User: The target is Nematocida TIM50, a mitochondrial import inner membrane translocase subunit.

Target sequence: MSADRKIFVFDLNGTLLTRVKENKGEILNLMEPDGIIPGMGDLIYVRPHLDKLIEYLHSNAIEYVLWTTAMEHNGIHLMNAVEKKGMTKSLYKLYHAHSTKIEGHPFKRGKDLSVISNLVGVPVNNIFLIDDEVIKCIPSSSHIPIEEYNILKSKQDAALIKIIEVIKSHMK

Starting minibinder: MSALEELEAAIDDIDEYEINDESDAGRRLRRAVRRFVRENAELLGATPETFKLDGDNLAAALKRVR

Predicted starting complex, target first:
């Protein structure tokens, strides 16, 4: 049981959703947002097929964690957006405070999966990070790559369907 | 607190999307950068007015001072 236990960690911005700062008027005319960050005014749009990913995870009792490098006061609005779509069974929700400095990248933060390993009691080699930026994954060998979500290509975006297949392959 | 320490604290308290925003964290960062550049102007070959705030430029400046 514990030897087969696997944890999938999902990034938010660029992976499950996007935050739109620019061209908001144009984007608003095309699509209703799924949320907004108060004060900053960033519009939040969840990625196509998030509902199918959620159904797969929950129907198969796949354990997952949500981790954003956003500060918590901003990140709670990202978490609310995916939770409103049904992504409500994460083991933990982690933010900027849980992240790690990356040498040479003052504005980037790393997701050290040993944090998850210590919280859950699962070896790091059974923990995988789905994130559009490999630099954020520590160790890099645990990275499941995904293309950064481009809202302008929303109609063609099937990346979360592909991620379901990758997770299935890891569950074997 | 030294200029370097103040800058590092401001970097720690901001997410990558707030850097250019008119938030308290963004203003703190820009203020800390101005002090850091001013106090290290000769080494950096820059003034607060000429220094462009982006990740690469800041990383290079930190490396010079550290």
């Amino acid at each position: 049981m514990s030897a087969d236990r696997k944890i999938f960690v999902f990034d938010l911005n660029g992976t499950l959703l996007t935050r739109v700062k620019e061209n908001k008027g144009e984007i608003l005319n095309l699509m209703e947002p799924d949320g907004i960050i108060p004060g900053m005014g960033d519009l939040i749009y969840v990625r196509p097929h998030l509902d199918k990913l959620i159904e797969y995870l929950h129907s198969n009792a796949i354990e997952y964690v949500l981790w954003t490098t956003a500060m918590e006061h901003n990140g709670i609005h990202l978490m609310n957006a995916v939770e409103k779509k049904g992504m409500t069974k994460s083991l933990y929700k982690l933010y900027h405070a849980h992240s790690t400095k990356i040498e040479g990248h003052p504005f980037k933060r790393g997701k050290d999966l040993s944090v998850i390993s210590n919280l859950v009691g699962v070896p790091v080699n059974n923990i995988f990070l789905i994130d559009d930026e490999v630099i954020k994954c520590i160790p890099s060998s645990s990275h499941i790559p995904i293309e950064e979500y481009n809202i302008l290509k929303s109609k063609q975006d099937a990346a979360l369907i592909k991620i379901i297949e990758v997770i299935k392959s890891h569950m074997k | 607190m030294s200029a370097l320490e103040e800058l590092e604290a401001a970097i720690d308290d901001i997410d990558e999307y707030e850097i250019n925003d008119e938030s308290d964290a963004g203003r703190r960062l820009r203020r800390a950068v101005r002090r850091f550049v001013r106090e290290n102007a000769e080494l950096l070959g820059a003034t607060p007015e000429t220094f462009k705030l982006d990740g690469d430029n800041l990383a290079a400046a930190l490396k010079r001072v550290r």

Nothing here is measured; all structures and binding outcomes are predictions.

In the first trial, binder D12 pairs with target K101, I14 grazes M71 and H96, and E18 touches M40 and hydrogen-bonds to H73 and N74. Does the D12Y, I14F, E18N variant bind more tightly than the start?

Advisor: No, it is predicted to bind far less tightly, with no reliable placement on the target. Losing the polar contacts of D12 and E18 may contribute.

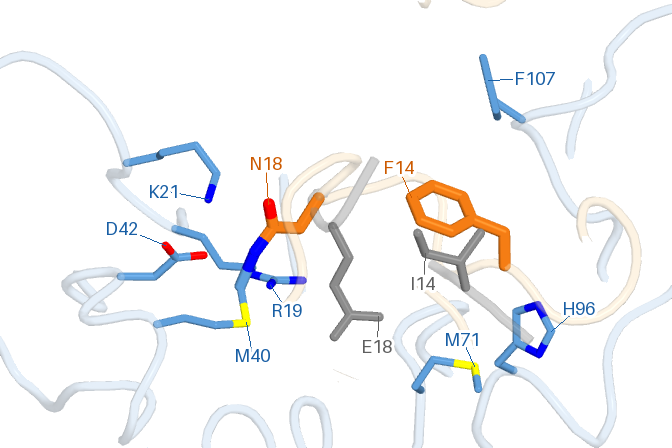
E18N and I14F near target M40, M71 and H96, with old side chains gray, new ones orange and target residues blue. Dashes in these pictures mark polar contacts in a single prediction; the text goes by what most predictions agree on, which may be fewer bonds.

User: Binder Y17 rests against target N13 and R19, with a backbone hydrogen bond to K21. How does Y17D fare alongside D12E and I14H?

Advisor: It fares worse in the predictions. E12 keeps the salt bridge, D17 bonds to target N13, and H14 reaches H96 and F107. Binder D15 trades target A70 and M71 for T69, suggesting an unfavorable loop shift.

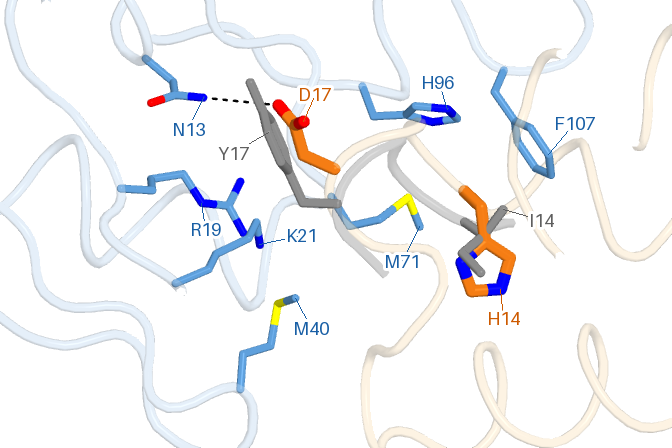
Y17D and I14H near target N13, R19, H96 and F107.

User: Could D12E and Y17D tighten the hold with S23G, at a serine lacking steady target contact?

Advisor: No, the modelled hold stays similar. E12 adds a salt bridge to target R109 and D17 one to R19, perhaps offset by binder D21 losing target K21.

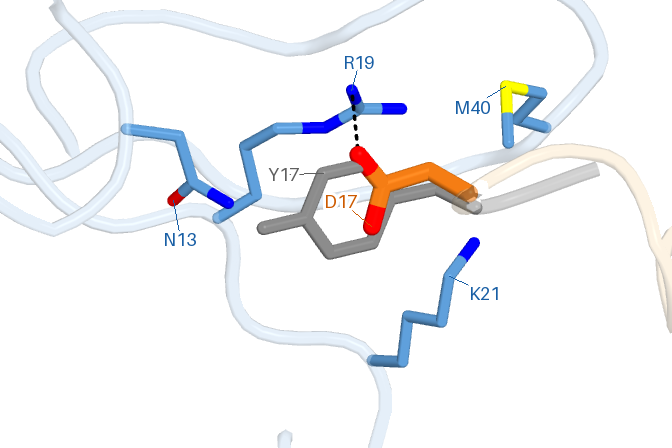
Y17D beside target N13, R19 and K21.

User: Binder D13 brushes target M71, while E16 lies against F107 and pairs with K108 and K136, near E133. What is the expected outcome of D13T, I14V and E16K?

Advisor: Probably diminished binding. V14 meets target F107, but K16 loses both salt bridges. A positive charge plausibly suits those target lysines poorly.

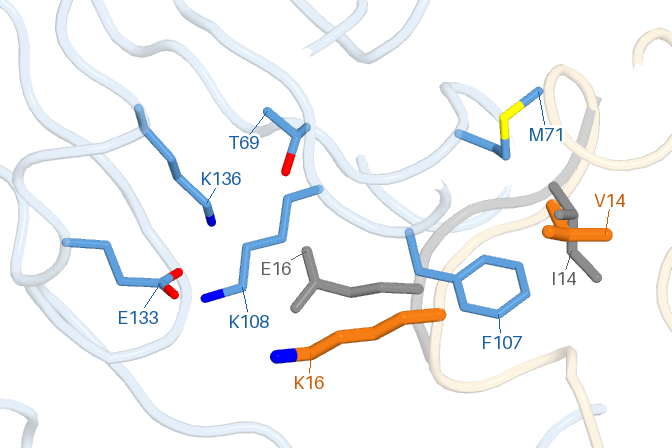
E16K and I14V near target F107, K108 and K136.

User: Binder D15 nestles against target A70 and M71, hydrogen-bonding to N74 and the M71 backbone. D21 pairs with target K21. What's the likely effect of D15I, Y17Q and D21M?

Advisor: Likely a large loss, with no dependable bound arrangement. Isoleucine cannot replace aspartate's side-chain hydrogen bonds, though the other mutations may share responsibility.

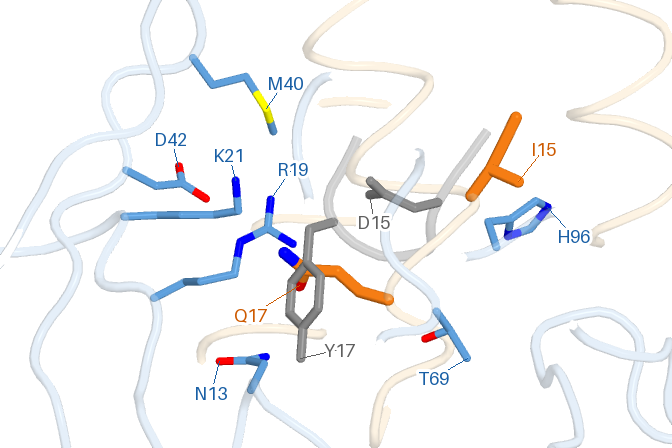
D15I and Y17Q near target R19, K21 and T69.

User: Returning to the residues beside target K101, H96 and R19, does the D12N, I14H, Y17E variant bind more tightly than the start?

Advisor: No, far less tightly, by prediction. E17 pairs with target K21 and N12 bonds to R109, but the K101 and K136 salt bridges disappear. As in the earlier H14 variant, binder D15 leaves target M71, so histidine may disturb the loop.

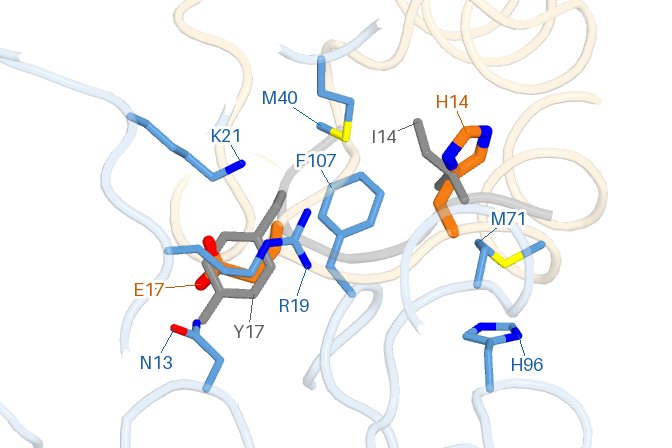
Y17E and I14H near target K21, M71 and H96.

User: How does D13G alone fare, given that D13 only skims target M71?

Advisor: It is predicted to fare better and becomes the working design. G13 still skims M71, while binder E16 gains a hydrogen bond to target T69. Glycine may let the adjoining loop settle more comfortably.

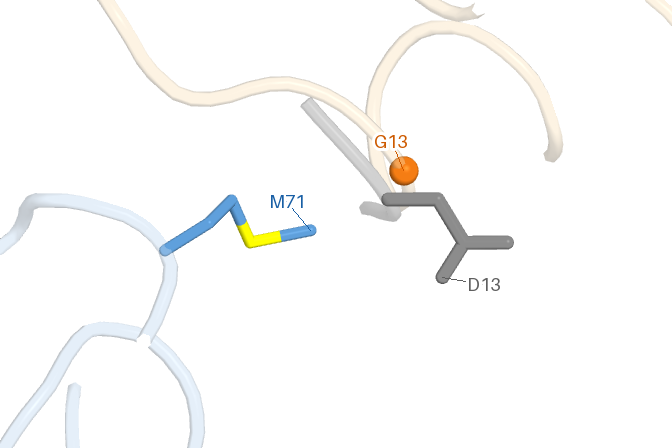
D13G beside target M71.

User: L29, in the binder's second helix, leans on target F107. Could L29E give a tighter hold?

Advisor: No, a far looser computed hold, without a convincing docked structure. This single mutation suggests that the aromatic ring needs a nonpolar neighbor here.

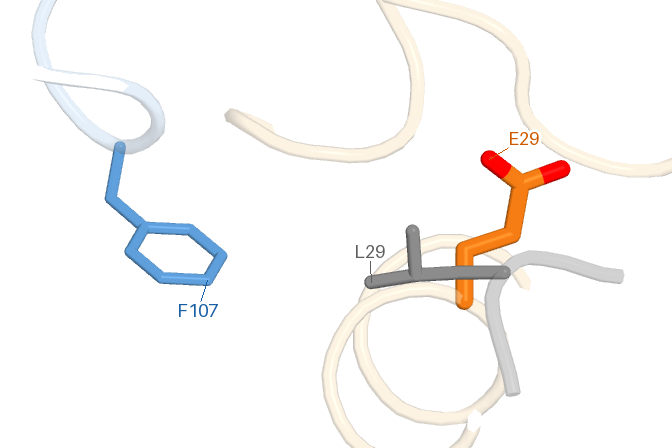
L29E beside target F107.

User: Binder I14 now grazes target M71, H96 and F107. D21 touches target M40 and pairs with K21, but sits near acidic D42. Binder N40 has no steady contact. What should we expect from I14L, D21R and N40H?

Advisor: Probably unchanged binding, so the working design stays. R21 pairs with target D42 but faces positive K21, and binder Y17 loses its backbone bond. These effects may cancel.

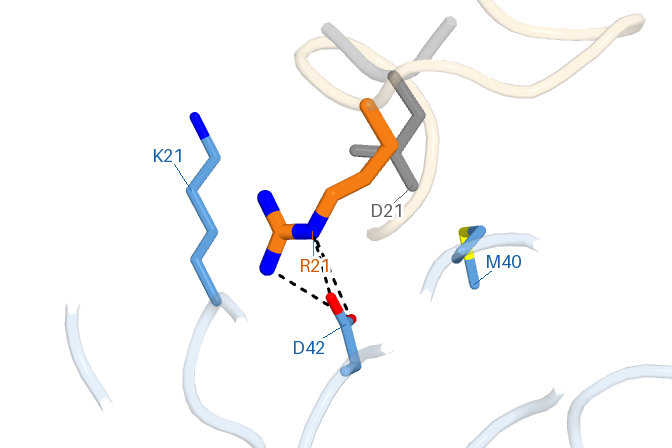
D21R among target K21, M40 and D42.

User: In the working design, Y17 also touches target A70 and bonds to K136, and I19 contacts F107. What's the likely effect of Y17D, I19V and D21R?

Advisor: Likely a gain, and all three carry forward. D17 forms salt bridges with target R19 and K21, V19 retains F107, and R21 pairs with D42. Y17D and D21R each appeared in neutral trials, so they may complement one another, although I19V could also matter.

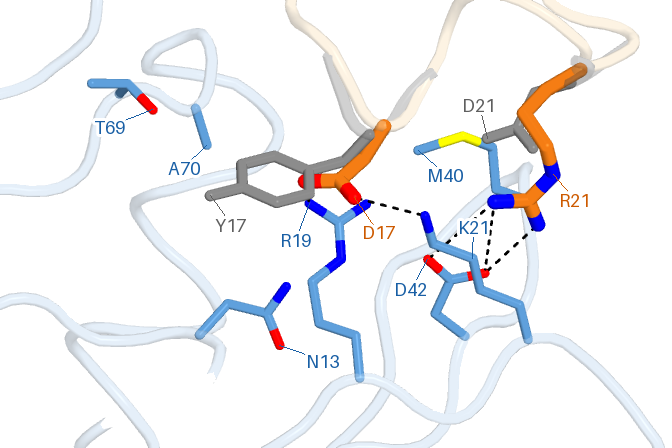
Y17D and D21R near target R19, K21 and D42.

User: Binder D12 still pairs with target K101, I14 rests on F107, and R21 pairs with D42. Does the D12L, I14V, R21Y variant bind more tightly than the working design?

Advisor: No, modelled binding is weaker. Y21 hydrogen-bonds to the target backbone at G39 and M40, and V14's backbone bonds to H96, apparently too little to replace the lost salt bridges.

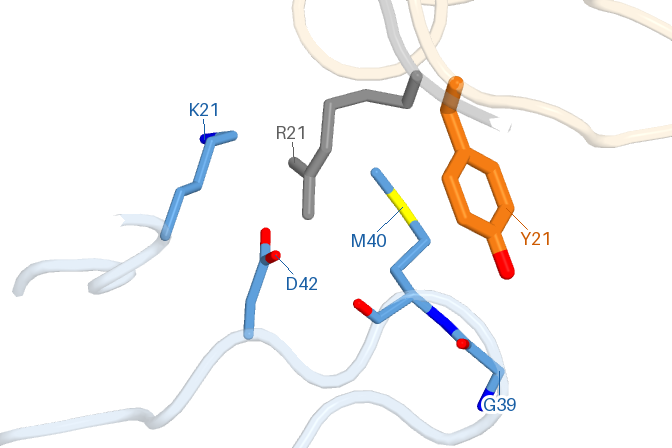
R21Y near target G39, M40 and D42.

User: Binder D15 bonds to target M71 and N74, E16 pairs with K108 and K136, and L58 covers P106 and F107. How do D15N, E16W and L58I fare?

Advisor: Far worse, with no trustworthy complex predicted. Removing both loop acids is a plausible cause, but no mutation is isolated.

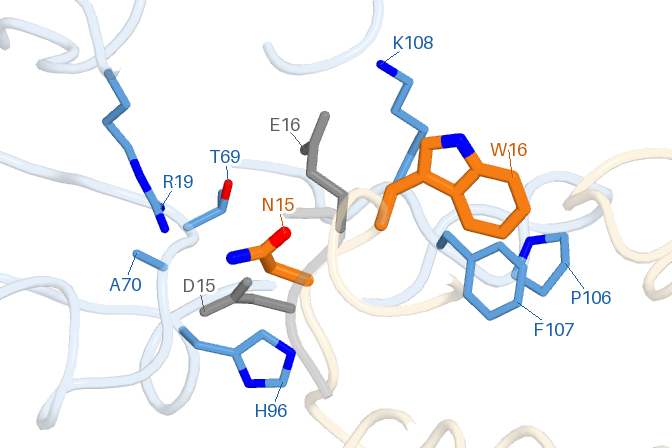
E16W and D15N laid onto the earlier design's pose, near target A70, F107 and K108.

User: Could D15I, E16G and L29G, replacing those same acids and the leucine against target F107, tighten the hold?

Advisor: No, the expected hold is far looser, and the binder's placement is uncertain. Stripping away polar and nonpolar anchors together probably leaves too little grip.

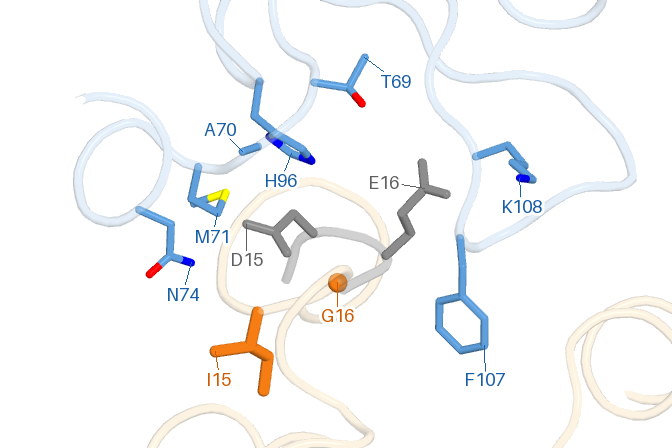
D15I and E16G overlaid on the earlier design's pose, near target M71, N74 and K108.

User: Binder I14 contacts target F107, while S23 and A60 have no steady partners. What is the expected outcome of I14L, S23T and A60V?

Advisor: Probably improved binding, and all three join the working design. L14's backbone bonds to target H96, T23 brushes M40, and D12 gains a salt bridge to R109. Similar H96 and R109 contacts occur in variants that bring no gain, so the cause remains unclear.

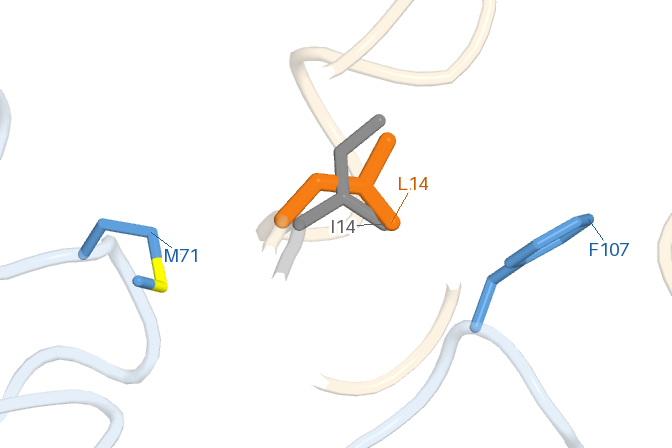
I14L near target M71 and F107.

User: Binder D17 pairs with target R19, L53 touches F107, and A59 meets G104 and P106. What's the likely effect of D17K, L53I and A59L?

Advisor: Likely a large loss. L59 keeps its contacts, but K17 forfeits the salt bridge and I53 leaves target F107. Binder D15 also loses target N74, and L58 loses P106. Both charge reversal and poorer packing may contribute.

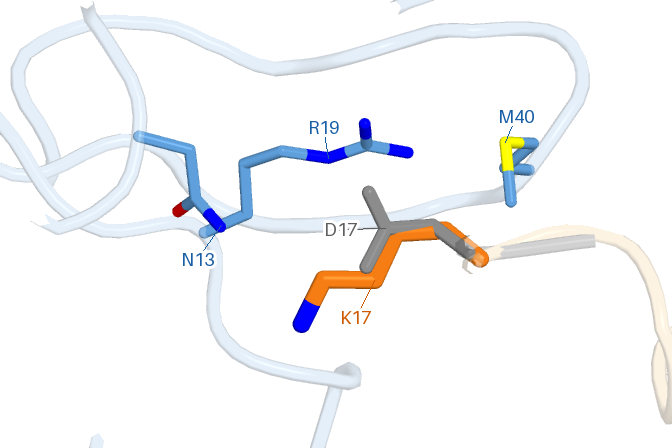
D17K beside target N13, R19 and M40.

User: Binder D12 pairs with target K101 and R109, D15 bonds to M71 and N74, and D54 grazes F107. Does the D12W, D15M, D54V variant bind more tightly?

Advisor: No, it is predicted to bind far less tightly, with no clear binding position. Hydrophobic side chains presumably cannot stand in for the acids at 12 and 15.

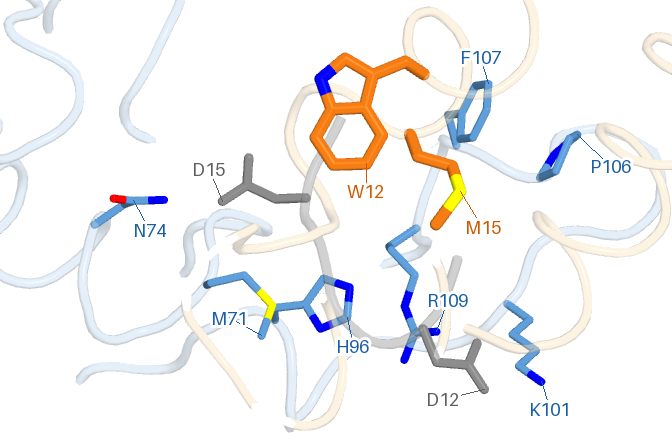
D12W and D15M placed on the earlier design's pose, near target N74, K101 and R109.

User: Which design comes out best, and what does this target want?

Advisor: The best carries D13G, I14L, Y17D, I19V, D21R, S23T and A60V. It is predicted to bind far better than the start, with a confidently modelled interface.

Final sequence: MSALEELEAAIDGLDEDEVNRETDAGRRLRRAVRRFVRENAELLGATPETFKLDGDNLAVALKRVR

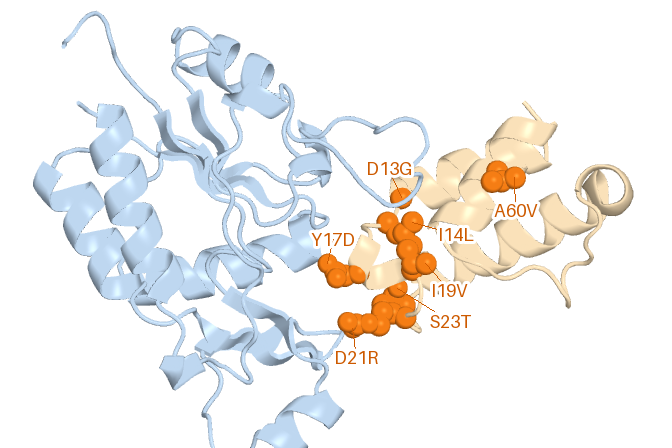
The final complex, with the target pale blue, the binder pale orange and side chains that differ from the start as orange spheres.

The predictions favor binder acids facing the target's basic and polar residues: position 12 toward K101 and R109, D15 toward N74 and the M71 backbone, E16 toward K108 and K136, and D17 toward R19. In that setting, binder R21 suits target D42. Glycine at binder position 13 is the only gain isolated by a single mutation.

They also favor a nonpolar cradle for target P106 and F107, built from binder I11, V19, L29, L53, L58 and A59. Avoid burying an acid there, as L29E would. On the less direct evidence of combined mutations, avoid histidine at 14, lysine at 16 or 17, and losing the acids at 12, 15 and 16.